Nanobody variants against a Bilophila amino acid-binding protein

The nanobody covers a surface of helices and adjoining loops on an amino acid-binding protein from Bilophila. Nonpolar side chains lie there beside charged residues and exposed backbone groups available for hydrogen bonding.

Target sequence, possibly one domain of the protein: MSNDLITTVHDLVLESPIGAKAIAQAVGKPYSTLLREVNPYDTGAKLGAETLMHIMKTTGNVTPLEKMALEMGYRLEPAEGMGSTVRA

Starting nanobody: QLQLVESGGGLVQAGGSMRLSCAASGSSNSNNWGWHRQAPGKQRELVAAILDDVTYYDDSVKGRFTISRDNTKNTVYLQMNSLKVEDTAVYYCARFEPGIGGTYYWGQGTQVTVSS

Predicted starting complex, target first:
């Protein structure tokens, strides 16, 4: 996972109003383990795809997903009826 | 847009109980709720959260506070028992919408004052 992507997730976790301890509990990891996995300078800890998805679901912040899409030449759009209000 | 309205705050003696409610008006695709509090001169802190099927409590309130939600009423509750003077704060409910950057909605807050 690129250093830029991991930095994005690191900042999301540390800056979320939910708090990193609550995020860790929601994703089922010890707090120190989560901090290592999102640390872009920790070469021994890897952030897995399932954990990344869980972080985004827990926080509601899908900026990491947008960054991945843009790197692949794609743009995110909300799915119809998901993550948005009911039809107008 | 999503609007959050808290109710249930007020004055209570130490050792007493109080239940806060927060109703969301408008549509949301999130089931995640938080209760935060801010005492004078302190930063706003998370007290309890429901994050999908996981509940979280700050260590200072574990065993005394219980968060719950009723999705049919789009409402979250905070049952506060064995209240202490240090629980005195403005309590805010919070909800967020999924998206790029995410959007975190806050209520206006309700004062809880615990007297000795």
């Amino acid at each position: 996972m690129s250093n830029d992507l991991i930095t994005t997730v690191h900042d999301l976790v540390l800056e979320s109003p939910i708090g990193a301890k609550a995020i860790a509990q929601a994703v089922g990891k010890p707090y120190s383990t989560l901090l290592r996995e999102v640390n872009p300078y920790d070469t021994g800890a890897k952030l897995g795809a399932e954990t990344l998805m869980h972080i985004m679901k827990t926080t509601g912040n899908v900026t990491p997903l947008e960054k991945m899409a843009l790197e692949m030449g794609y743009r995110l759009e909300p799915a119809e009826g998901m993550g948005s209000t009911v039809r107008a | 847009q999503l609007q959050l309205v808290e109710s249930g705050g007020g004055l209570v003696q130490a050792g007493g109980s109080m239940r806060l409610s927060c109703a969301a008006s408008g549509s949301s695709n999130s089931n995640n709720w938080g209760w935060h509090r801010q005492a004078p001169g302190k930063q706003r802190e998370l007290v309890a959260a429901i994050l999908d099927d996981v509940t979280y409590y700050d260590d200072s309130v574990k065993g005394r506070f219980t968060i719950s939600r009723d999705n049919t009423k789009n409402t979250v509750y905070l049952q506060m028992n064995s209240l202490k003077v240090e629980d005195t704060a403005v309590y805010y409910c919070a909800r967020f919408e999924p998206g790029i950057g995410g959007t975190y909605y806050w209520g206006q807050g309700t004062q809880v004052t615990v007297s000795s």

All structures and outcomes here are computed, and none has been measured in an experiment. Numbering is sequential along each chain and follows no antibody scheme.

Initially, the binder's CDR2 rests against the target helix bearing K21, A22, Q25 and A26. CDR3 reaches target P17, I18 and the stretch from T58 to E66, while CDR1 hydrogen-bonds to the backbone of target K57 and T58. Each candidate mutates the baseline, the best nanobody so far, and is compared with it.

Candidate 1. Mutating G to L at position 99 and G to Y at position 101 is computed to be unfavorable. These CDR3 glycines make backbone hydrogen bonds, G99 with target G60 and V62, and G101 with target N61 and T63. The variant cannot be placed reliably. Bulky side chains may crowd the loop or restrict its shape, and the baseline stands.

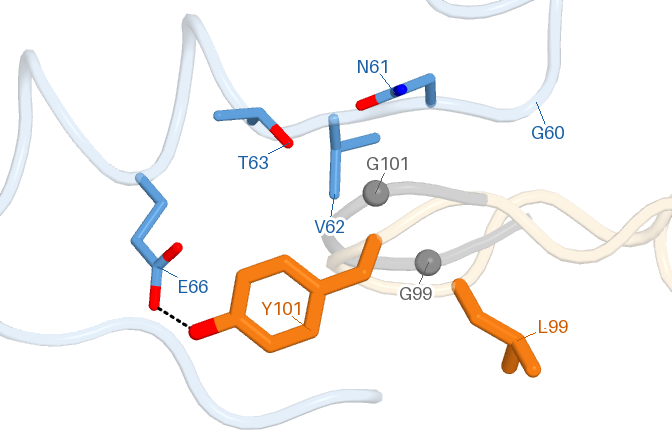
G to L at position 99 and G to Y at position 101, with old residues gray, new ones orange, and target G60 to T63 and E66 blue. Dashes in these pictures mark polar contacts in a single prediction; only those that persist from model to model count as bonds in the text.

Candidate 2. With V to I at position 54, Y to F at position 56 and I to H at position 100, predicted affinity decreases. In CDR2, I54 keeps target Q25 and A26, but F56 loses Q25. In CDR3, H100 gains a hydrogen bond to target E66, while the loop loses its backbone bonds to V62 and T63 and its contact with T58. Those losses may outweigh the new bond.

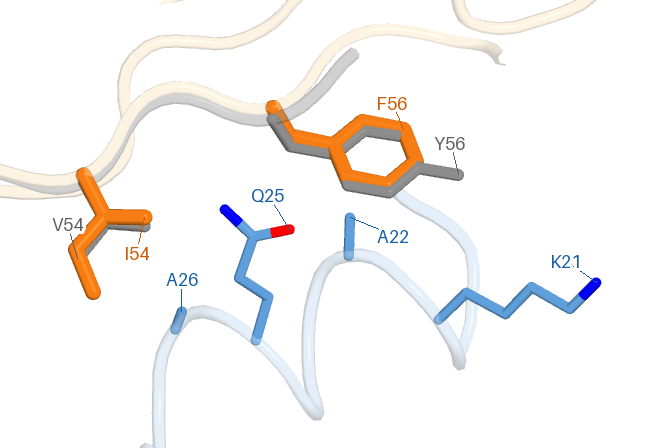
Y to F at position 56 and V to I at position 54, beside target K21, A22, Q25 and A26.

Candidate 3. The pair D to E at position 52 and Y to T at position 104 is favored by the calculation. In CDR2, D52 has no consistent partner, whereas the longer E52 reaches target K57, plausibly helped by their opposite charges. In CDR3, T104 keeps target P17 but gives up I18, and binder F96 loses target T58, T59 and G60. Both mutations enter the baseline, their separate contributions unknown.

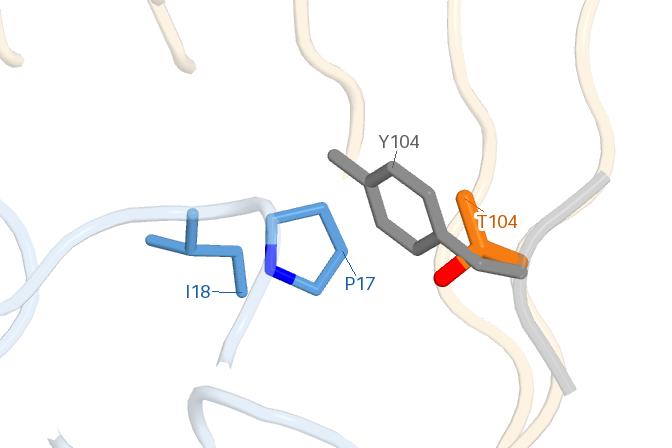
Y to T at position 104, with target P17 and I18.

Candidate 4. Combining L to S at position 51, T to H at position 55 and I to Y at position 100 is predicted to be strongly deleterious. In the baseline, CDR2's L51 nestles among target I18, A22, A26 and T58, the T55 backbone bonds to target Q25, and CDR3's I100 meets target E66. No dependable pose emerges for the variant. A small polar serine could leave the largely nonpolar patch unfilled, though the other mutations may contribute.

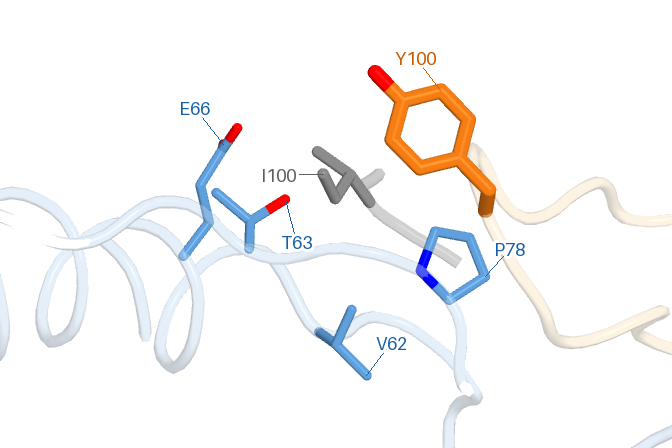
I to Y at position 100, overlaid on the baseline pose, with target V62, T63, E66 and P78.

Candidate 5. For Y to Q at position 56, I to S at position 100 and G to V at position 101, predicted affinity decreases sharply. The mutations remove an aromatic ring from target K21, A22 and Q25, shrink the side chain against target E66, and branch a residue whose backbone bonds to target N61 and T63. The resulting pose is too uncertain to show which change matters most.

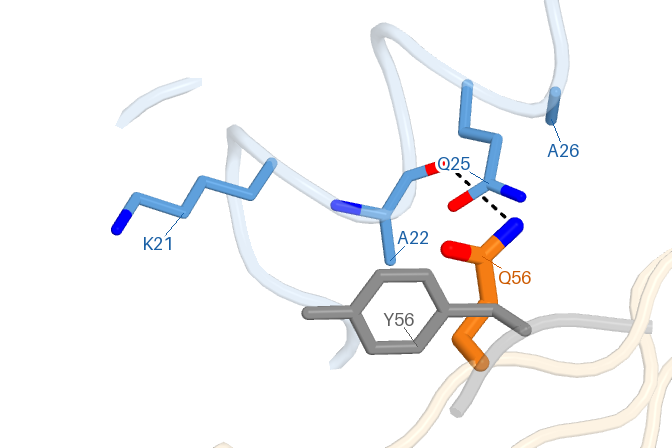
Y to Q at position 56, near target K21, A22, Q25 and A26.

Candidate 6. Changing Y to V at position 56 and F to M at position 96 is predicted to be neutral. V56 retains only target Q25, and M96 in CDR3 keeps target I18 but loses P17. Binder V54 and T55 also lose their contacts with Q25, and framework H36 loses its hydrogen bond to the P17 backbone. The contacts do not explain why these losses cost so little. The baseline is retained.

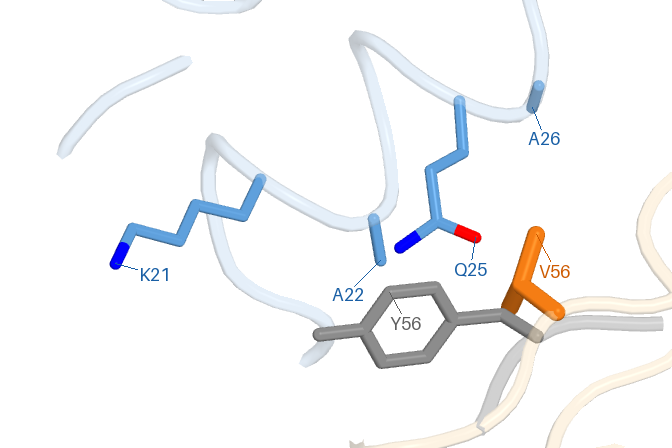
Y to V at position 56, alongside target K21, A22, Q25 and A26.

Candidate 7. Together, F to Y at position 96, P to Y at position 98 and I to V at position 100 are computed to be favorable. Where P98 only grazes target G60, Y98 lies against both K57 and G60, a plausible source of the gain. Y96 keeps target I18 but leaves P17, and V100 still meets target E66. Binder H36 trades its hydrogen bond with P17 for packing. All three CDR3 mutations carry forward.

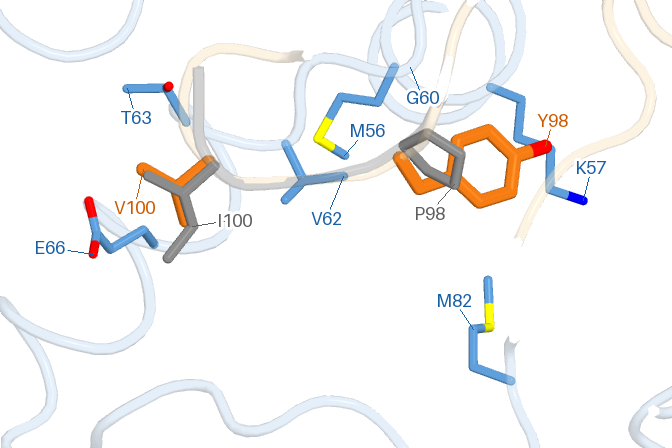
I to V at position 100 and P to Y at position 98, with target residues including K57, G60 and E66.

Candidate 8. The set L to I at position 51, Y to K at position 56 and V to A at position 100 is strongly disfavored by the calculation. Baseline L51 contacts target I18, A26 and T58, Y56 covers target K21, A22 and Q25, and V100 meets target E66. The variant has no trustworthy pose. Charge repulsion near K21, altered branching at position 51 and reduced packing at position 100 are all possible causes.

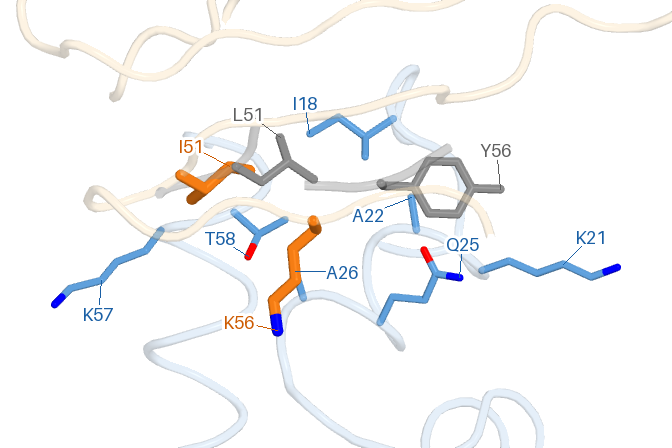
L to I at position 51 and Y to K at position 56, with target residues including I18, K21, A26 and T58.

Candidate 9. After N to G at position 29, T to L at position 55 and Y to F at position 56, predicted affinity is essentially unchanged. Position 29 in CDR1 still only brushes the target loop around M82 and G83. L55 preserves the bond to target Q25, which uses the binder's backbone. F56 keeps tyrosine's partners, suggesting that the hydroxyl is dispensable here. None of the mutations is kept.

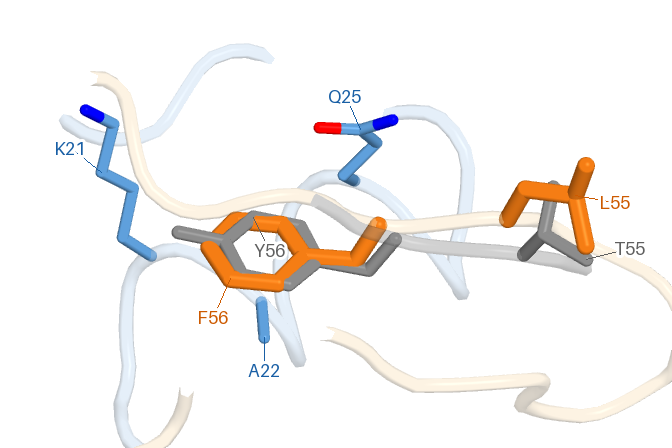
Y to F at position 56 and T to L at position 55, with target K21, A22 and Q25.

Candidate 10. Introducing N to T at position 29, E to D at position 52 and Y to R at position 98 is computed to be neutral. T29 settles against target M82, the shorter D52 loses target K57, and R98 contacts target V62 in place of K57 and G60. Gains and losses may cancel, and the baseline does not change.

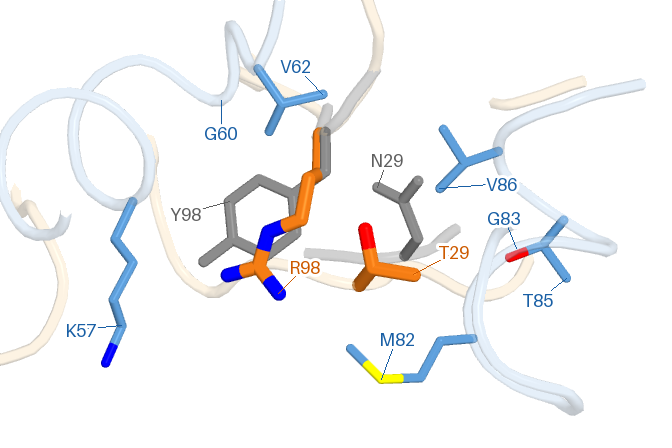
Y to R at position 98 and N to T at position 29, with target residues including K57, G60, V62 and M82.

Candidate 11. With N to T at position 29, T to L at position 55 and Y to R at position 98, predicted affinity increases. R98 again moves to target V62, T29 only skims target M82 and G83, and L55 keeps the backbone bond to target Q25. This sequence differs from candidate 10 only in having E52 and L55, so one or both account for the difference, perhaps through the contact of E52 with target K57. It becomes the baseline.

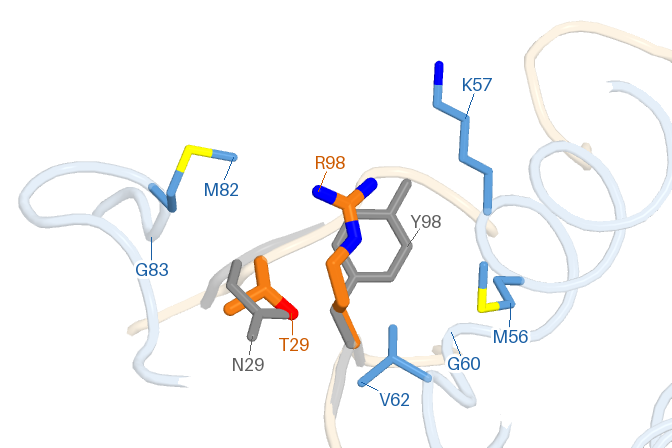
Y to R at position 98 and N to T at position 29, with target residues including V62, M82 and G83.

Candidate 12. Reverting E to D at position 52, R to Y at position 98 and V to I at position 100 is predicted to be deleterious. D52 makes only marginal contact with target K57. Y98 exchanges target V62 for K57, G60 and M82, while I100 stays on target E66. The tyrosine's wider reach is not enough to make this combination competitive.

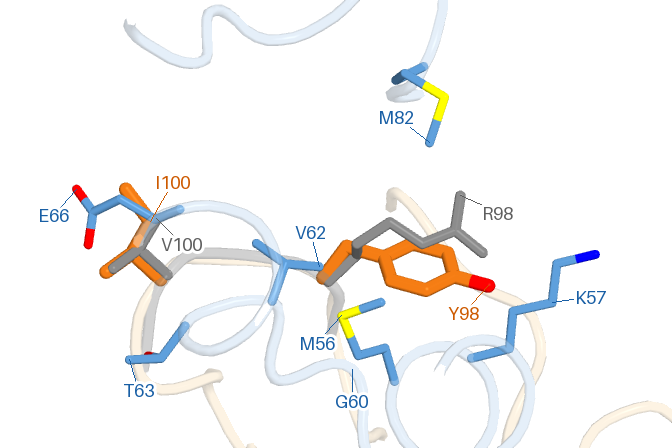
R to Y at position 98 and V to I at position 100, with target residues including K57, G60, V62, E66 and M82.

Candidate 13. The combination of E to D at position 52, Y to F at position 56 and Y to F at position 96 is disfavored by the calculation. D52 loses target K57, although F56 adds target K21 and F96 adds target P17. Binder H36 switches from packing against P17 to bonding with its backbone. The shorter acid or either missing hydroxyl could be responsible.

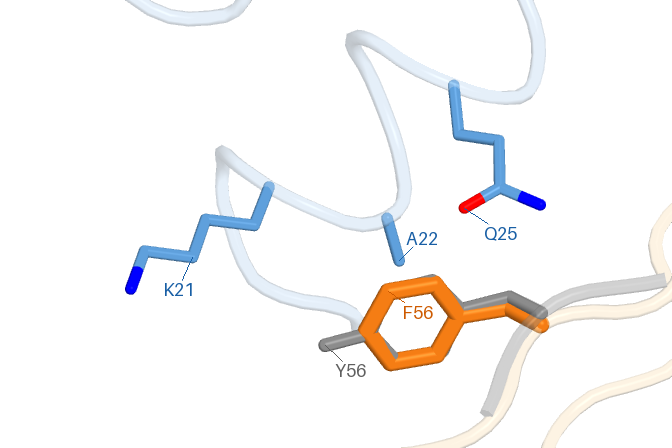
Y to F at position 56, next to target K21, A22 and Q25.

Candidate 14. Mutating T to N at position 29, E to D at position 52 and G to S at position 99 leaves predicted affinity about level. N29 lightly touches target G83, and D52 only grazes target H54 and K57, so loosening the K57 contact does not always bring a net penalty. S99 preserves the backbone bonds to target G60 and V62, suggesting room for a small side chain. The baseline stays.

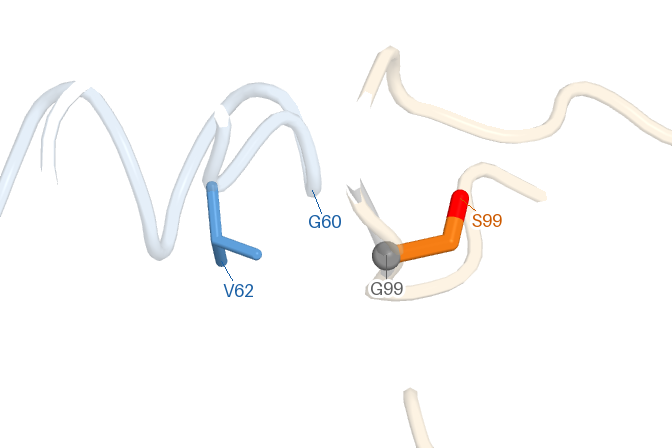
G to S at position 99, with target G60 and V62.

Candidate 15. Taken together, L to T at position 55, Y to F at position 96 and R to Y at position 98 are computed to be unfavorable. T55 maintains the bond to target Q25, F96 adds target P17, and Y98 leaves target V62 for K57 and G60. Binder H36 again swaps packing for a hydrogen bond at P17, and V100 gains target T63. Losing the side-chain contact with V62 may matter, but no mutation is isolated.

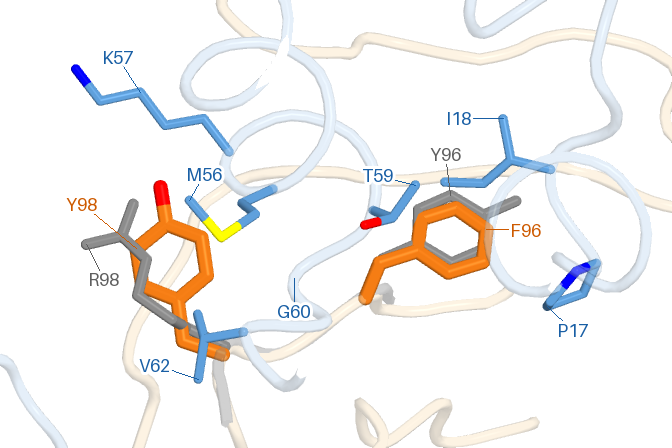
R to Y at position 98 and Y to F at position 96, with target residues including P17, I18, K57, G60 and V62.

Candidate 16. On changing Y to L at position 56 and Y to M at position 96, predicted affinity decreases. L56 still meets target A22 and Q25, and M96 still meets target I18. The losses fall on other binder residues: H36 leaves target P17, L51 leaves target A22, and V54 leaves target Q25. The rings may support neighboring packing in this baseline, although candidate 6 tolerates removing both in an earlier one.

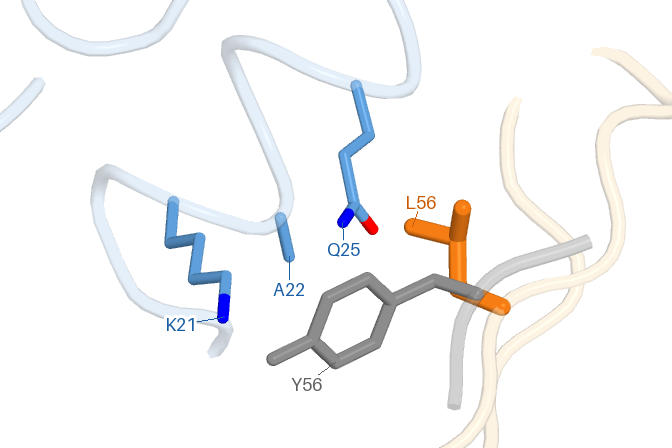
Y to L at position 56, beside target K21, A22 and Q25.

Candidate 17. Pairing Y to F at position 96 with G to K at position 101 is predicted to be deleterious. F96 keeps target I18, and K101 keeps the backbone bonds to target N61 and T63, so their direct contacts do not explain the result. Binder H36 shifts from packing to hydrogen bonding at target P17, as in candidates 13 and 15. Neither mutation is adopted.

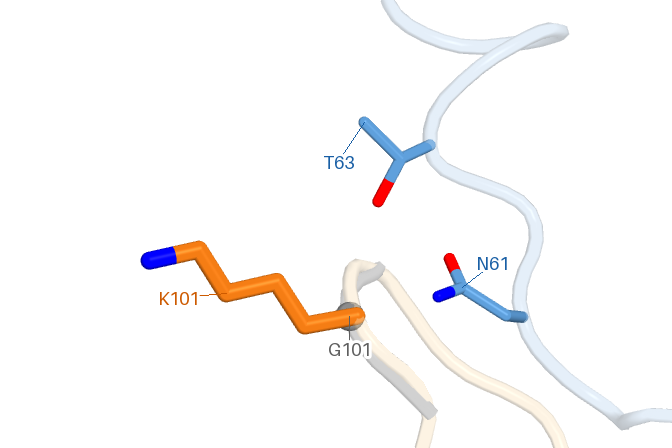
G to K at position 101, with target N61 and T63.

The best design overall is candidate 11, which has a confidently modelled interface and is strongly favored by the calculation over the start. It carries E52 and T104 from candidate 3, Y96 and V100 from candidate 7, and its own T29, L55 and R98.

Final nanobody: QLQLVESGGGLVQAGGSMRLSCAASGSSTSNNWGWHRQAPGKQRELVAAILEDVLYYDDSVKGRFTISRDNTKNTVYLQMNSLKVEDTAVYYCARYERGVGGTTYWGQGTQVTVSS

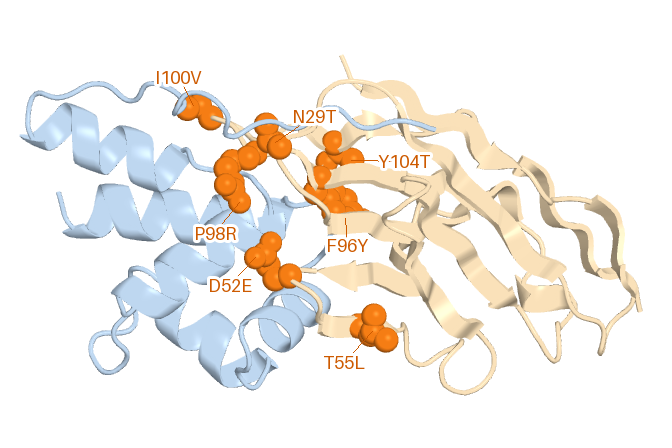
The final complex, with the target pale blue, the binder pale orange and side chains that differ from the start as orange spheres.

The predictions favor a binder that covers target P17, I18 and the nearby helix with largely nonpolar surfaces. Binder H36, T104 and W106 surround P17, L46 and Y96 meet I18, and L51 bridges I18, A22, A26 and T58. Binder V54 and an aromatic residue at position 56 line the helix, while position 55 bonds through its backbone. Tyrosine is the best-supported choice at position 96.

Across the rest of the site, the predictions favor preserving backbone hydrogen bonds: binder G99 and G101 with target G60 to T63, binder N32 with target K57 and T58, and binder S28 with target S84. The preferred combination adds a glutamate at position 52 long enough to reach target K57, an arginine at position 98 against target V62, and a compact valine at position 100 against target E66.

The calculations argue against replacing binder G101 or placing bulk at position 99, though serine appears tolerated there. They also disfavor the candidates that replace L51, put glutamine or lysine at position 56, or shrink position 100 to serine or alanine. Because these mutations come in groups, each single-position preference remains an inference.